Designing a minibinder against a coral eL8/eL30/eS12/Gadd45 domain protein

The target is a ribosomal protein eL8/eL30/eS12/Gadd45 domain-containing protein from Scleractinia.

Target sequence: MTQETIENETDEFCRENMGDMVHRLKIRWALQEVLNQAQINGHLVCGVHDAANELAVDLDTIGLCVLVENPRADAGIQVHCRLIEAYCWECAIPVIKVNNSCKLSEMTKHHMMLREPLHCVLVKNLSSDVESVSTLLQFARHSPAPLLKIT

Starting binder sequence: SSKDIRLSKEAKEALVEALKELYPKLSEEEIKEIIDKEDSKNSKKFLKAVKKSGKKLSKKELIEDYMNFMEENDVDDILLDKAEELKKKKQ

All structures and binding effects described here are computed predictions, and none should be taken as a laboratory result.

What happens when the binder's third helix takes the mutation I63E? Predicted affinity is essentially unchanged, and the starting design is kept. I63 rests against the target's T10, whereas glutamate finds no steady partner. The binder's K60 also loses the target's I6 and E9, while its D77 picks up I150. The isoleucine contact seems dispensable.

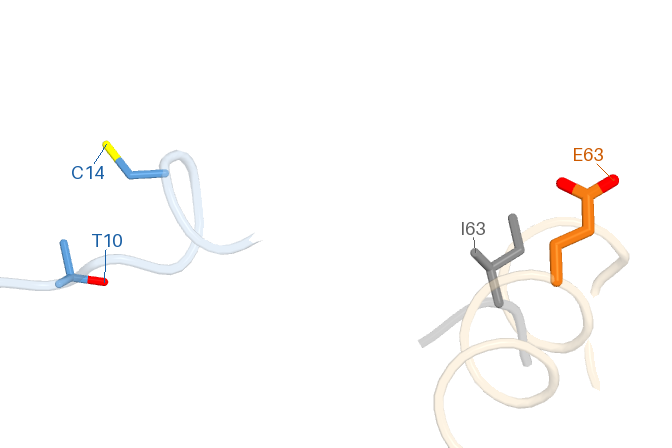
Binder mutation I63E near T10 and C14, with the old side chain in gray, the new one in orange and target residues in blue. The close-ups each come from a single predicted structure, whose polar contacts are dashed; a bond that most other predictions lack is treated as absent in the text.

How do M67S, D81S and E84Y fare together? The variant is far less likely to bind, by the model, which cannot place it reliably. In the starting design, M67 lies across the target's F13, N17 and M18, D81 forms salt bridges with R28 and K103, and E84 hydrogen-bonds to Q32. Serine supplies neither methionine's nonpolar bulk nor aspartate's charge, but no single mutation can be blamed.

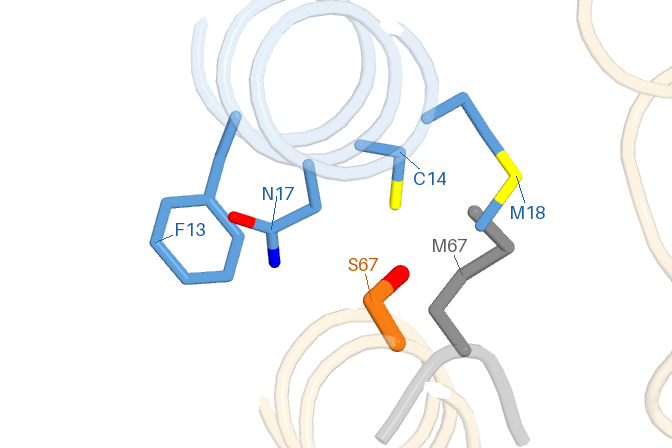
Binder mutation M67S beside the target's F13, C14, N17 and M18.

What about E21Y, E64N and D74T? These are strongly disfavored by the calculation, and no dependable complex emerges. The binder's E21 and D74 originally pair with the target's K26 and K149, and E64 leans on F13. Removing these acids may cost more than is gained by relieving E21's repulsion with the target's E131.

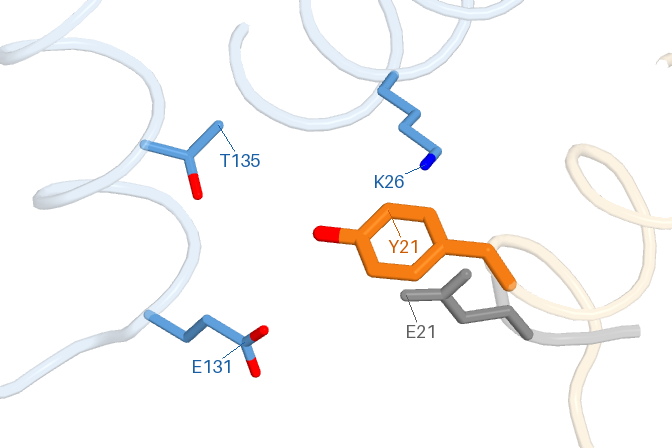
Binder mutation E21Y with the target's K26, E131 and T135.

How does the binder respond to L15I, L19I and E71M? It is predicted to bind much more weakly. In the first helix, position 15 gives up the target's M18 and only grazes M21, V22 and L25, while position 19 keeps L25. In the third helix, M71 touches D20, M21 and R24 but cannot keep glutamate's salt bridge to R24. The binder's E21 and K60 lose their salt bridges too, and new contacts elsewhere apparently do not compensate.

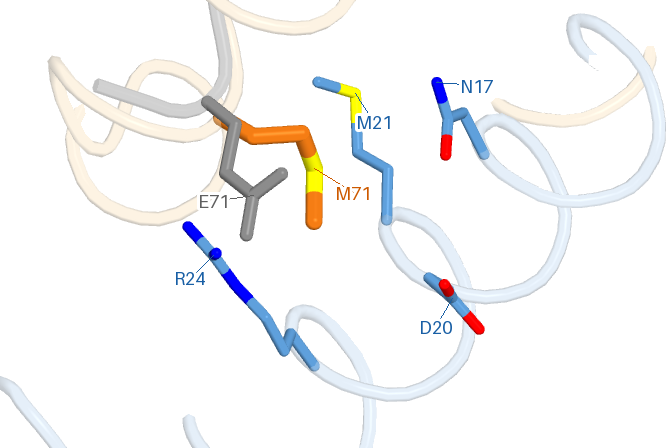
Binder mutation E71M among the target's N17, D20, M21 and R24.

What does L19K do alone? Predicted affinity decreases sharply, and the binder's position becomes uncertain. L19 sits against the target's L25, so lysine probably brings a charge into a nonpolar contact, where shedding water is costly.

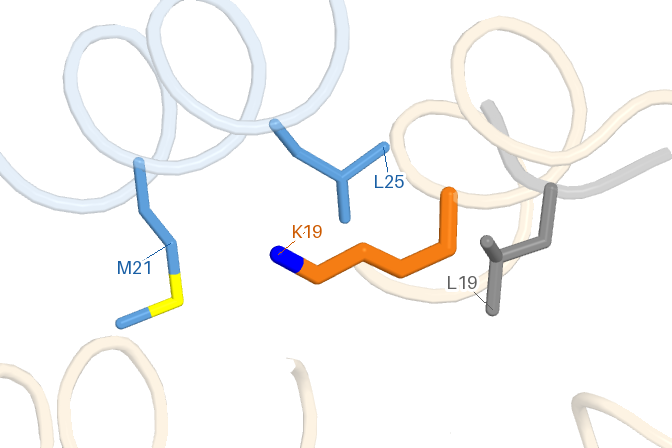
Binder mutation L19K, overlaid on the earlier design's pose, near the target's M21 and L25.

And L80K, in the binder's fourth helix? It comes out far behind in the prediction, with no trustworthy binding arrangement. L80 nestles among the target's L25, R28 and W29. Lysine would place a positive charge beside both hydrophobic side chains and an arginine, a likely double penalty.

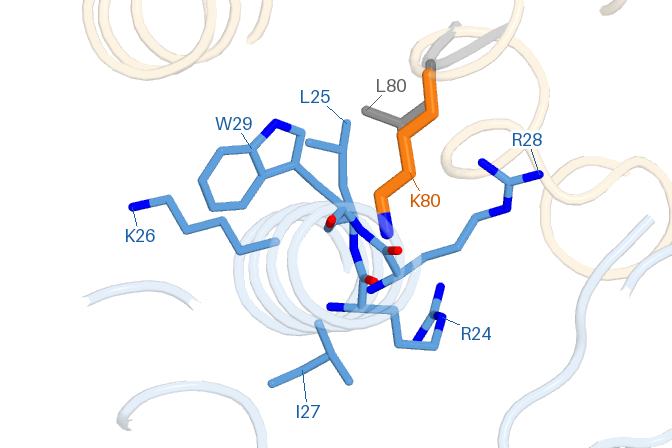
Binder mutation L80K, overlaid on the earlier design's pose, with the target's L25, R28 and W29.

What follows from D76G, in the same helix? Predicted binding stays about level, and the mutation is not kept. D76 contacts the target's M21 and L25 and pairs with R24, while glycine makes only glancing contact. The binder's D74 and D77 now pair with R24, and its V75 meets M21, so neighbors may be covering the loss.

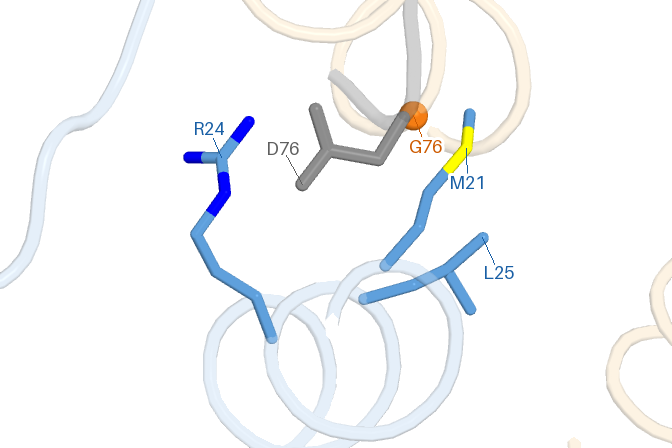
Binder mutation D76G beside the target's M21, R24 and L25.

Where do E64Q, D77V and D81N leave the design? The combination is predicted to bind far more weakly. Q64 retains the target's F13. V77 lies against K149, I150 and T151, but lacks aspartate's salt bridge to R28 and its hydrogen bonds to T151. N81 loses the salt bridges to R28 and K103. Withdrawing both acids from this basic patch is a plausible cause, though the mutations are not separated here.

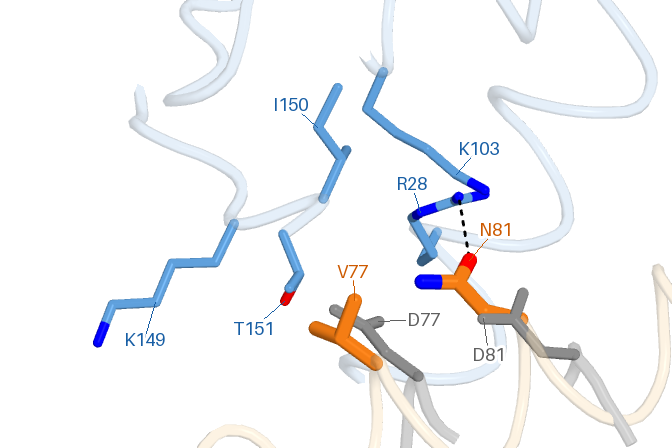
Binder mutations D77V and D81N with the target's R28, K103, K149, I150 and T151.

What is the effect of L22V, in the first helix? Predicted affinity decreases steeply. L22 touches both K26 and W29 on the target, and the shorter valine reaches only W29. Leucine's length and shape appear to matter, beyond its being hydrophobic.

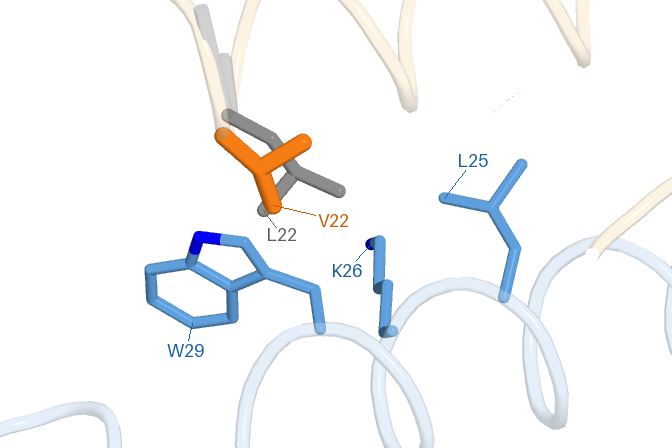
Binder mutation L22V next to the target's L25, K26 and W29.

How does D77S compare? The calculation rates it about even with the starting design, which stays in place. Serine still touches the target's R28 and hydrogen-bonds to the backbone of T151, although the salt bridge is gone. A polar group seems to suffice here without a charge.

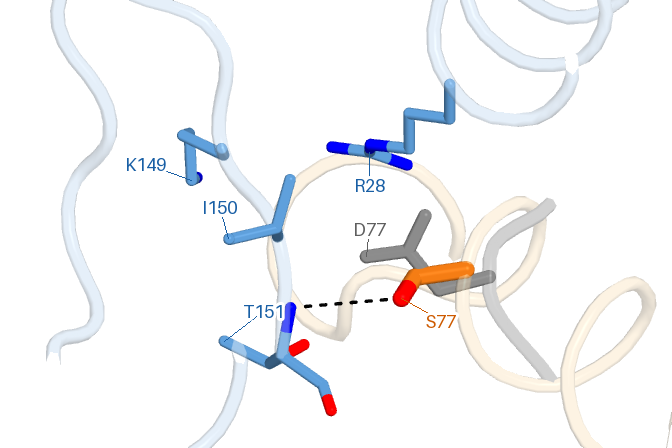
Binder mutation D77S near the target's R28, K149, I150 and T151.

What does the model make of L22Y? The variant is much less likely to bind, by the model. Tyrosine keeps the target's K26 and W29 and adds L25, but the binder's E21 and K60 lose their salt bridges, and its D76 slips off L25. The ring may be too bulky to fit without disturbing other contacts.

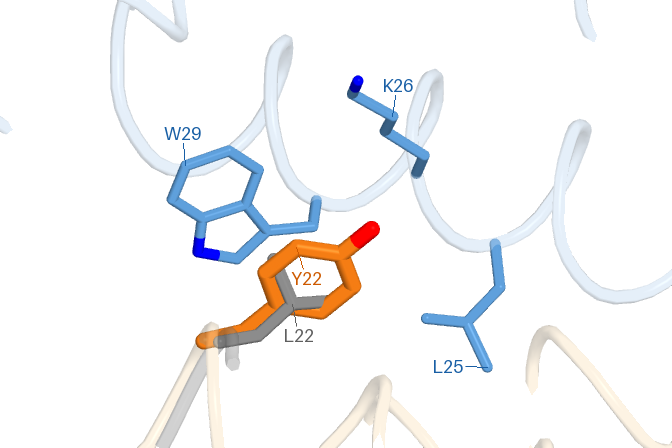
Binder mutation L22Y against the target's L25, K26 and W29.

How does E64I turn out? It comes out behind in the prediction. Isoleucine keeps glutamate's contact with the target's F13 and adds T10, while the binder's K60 loses its salt bridge to E9. That bridge also vanishes in variants with unchanged predicted binding, so the contacts give no clear explanation.

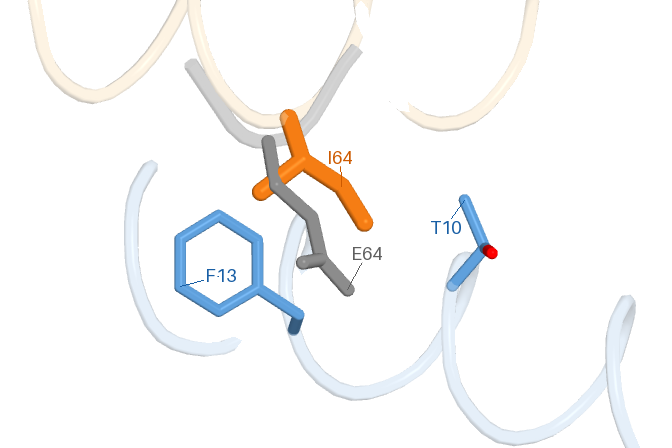
Binder mutation E64I beside the target's T10 and F13.

What about Y23F, in the loop after the binder's first helix? It is predicted to bind more weakly. Either ring rests on the target's W29. Tyrosine's hydroxyl may contribute something, but the contacts do not show what.

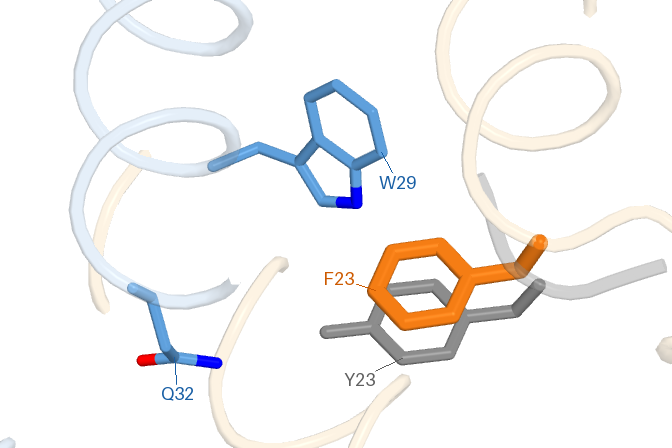
Binder mutation Y23F with the target's W29 and Q32.

What results from L7E, L15M and M70A? The calculation strongly disfavors them and settles on no convincing complex. L15 originally contacts the target's M18, while L7 and M70 only brush M18 and M21, respectively. The changes could disturb this nonpolar contact or the binder's own core, and their separate roles are unknown.

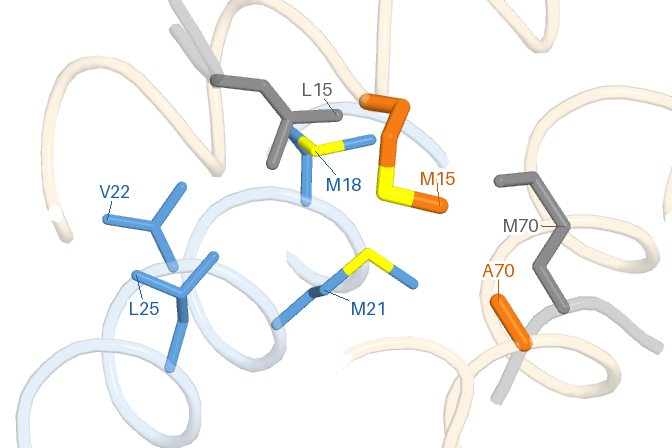
Binder mutations L15M and M70A, overlaid on the earlier design's pose, near the target's M18, M21, V22 and L25.

How do E21G, M67L and L80M perform? Predicted affinity decreases, and the binder shifts on the target. G21 cannot pair with the target's K26, L67 keeps N17 but loses F13 and M18, and M80 keeps L25 and R28 but loses W29. The binder's Y23 also leaves W29. New first-helix contacts with V22 and L25 seem not to make up the difference.

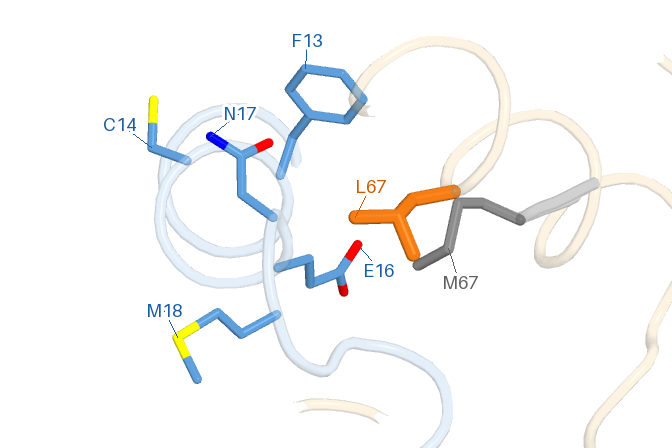
Binder mutation M67L near the target's F13, C14, N17 and M18.

What happens with D77N? It is predicted to bind more tightly and becomes the best design so far. Aspartate's salt bridge to the target's R28 gives way to a hydrogen bond. Asparagine also contacts I150 and hydrogen-bonds to the backbone of K149, in place of the bonds to T151. An amide both donates and accepts hydrogen bonds, which may suit a site between an arginine and the target's C-terminal backbone.

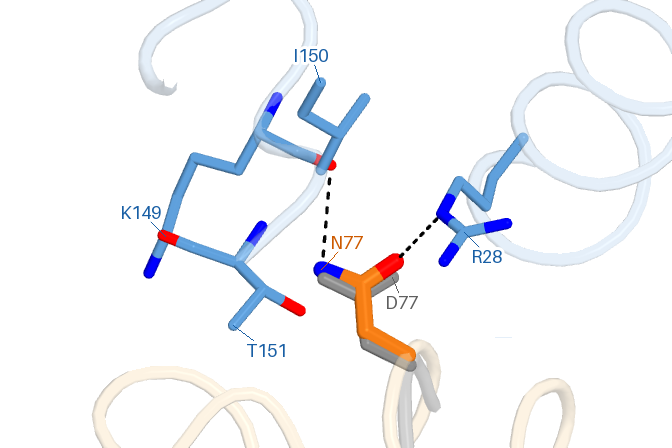
Binder mutation D77N with the target's R28, K149, I150 and T151.

What do K60N, I63E and E64M do when added to D77N? The variant comes out ahead in the prediction, and all three are carried forward. K60, by now only skimming the target's T10, becomes an asparagine that rests on I6 and T10. Position 63 stays marginal. M64 covers T10 as well as F13, and the binder's N68 also reaches F13. A closer fit along this target helix may explain the gain, but no one mutation earns the credit, especially as isoleucine at 64 touched the same residues and fell behind.

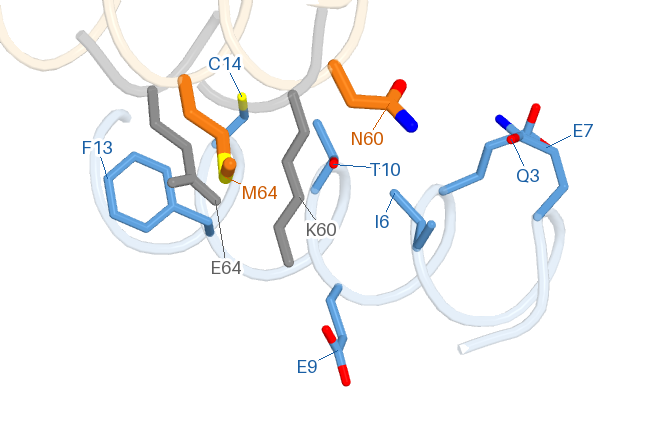
Binder mutations K60N and E64M along the target's I6, T10 and F13.

How do L22E, N68E and L80M compare with the best design so far? They are disfavored by the calculation and are dropped. E22 stays on the target's W29 and gains a backbone hydrogen bond there, but loses K26. E68 keeps F13, and M80 adds Q32 to leucine's contacts with L25, R28 and W29. A charge in place of L22 may be the cost, though it is not tested alone.

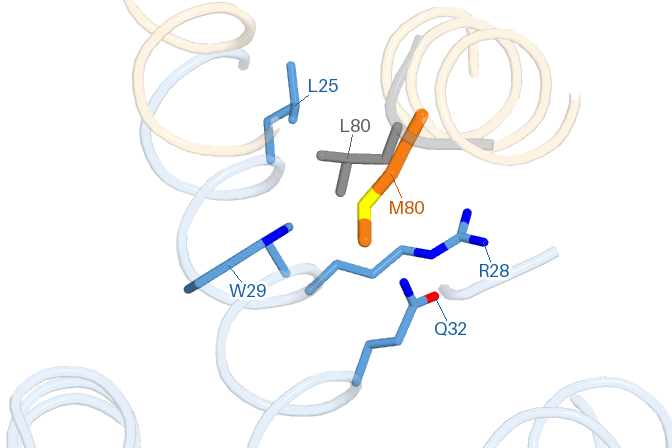
Binder mutation L80M among the target's L25, R28, W29 and Q32.

The best design overall carries K60N, I63E, E64M and D77N. It is predicted to bind more tightly than the starting design, with a confidently modelled interface.

Final binder sequence: SSKDIRLSKEAKEALVEALKELYPKLSEEEIKEIIDKEDSKNSKKFLKAVKKSGKKLSKNELEMDYMNFMEENDVDNILLDKAEELKKKKQ

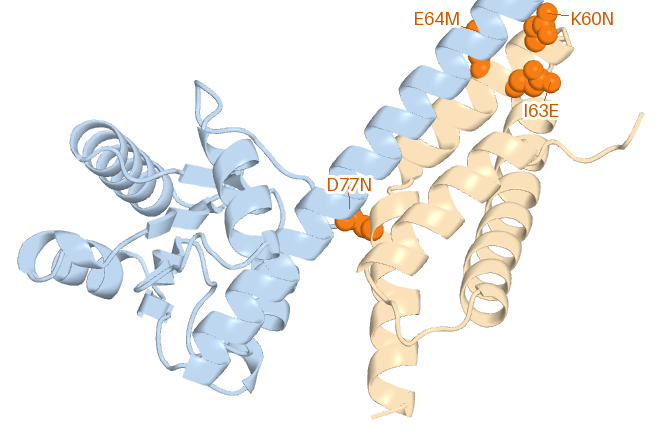
The final complex, with the target in pale blue, the binder in pale orange and side chains that differ from the start as orange spheres.

What does this target want from a binder? The predictions favor a nonpolar center, with binder leucines at 19, 22 and 80 and tyrosine at 23 covering the target's L25, K26 and W29. They disfavor lysine at 19 or 80, valine or tyrosine at 22, and phenylalanine at 23. L15 and M67 cover the target's M18 and appear worth keeping, although they were changed only alongside other residues.

Around this center, the predictions favor keeping the binder's E21, E71 and D81 opposite the target's K26, R24, R28 and K103, again on evidence from combined mutations. Positions 63 and 76 are more forgiving. At 77 they favor a neutral amide that links the target's R28 to its C-terminal backbone. Along the target's I6, T10 and F13, they favor N60 and M64, introduced together with E63, over the starting residues, but not isoleucine alone at 64. Extra contacts by themselves are a poor guide, since several variants gain some and still fall behind in the prediction.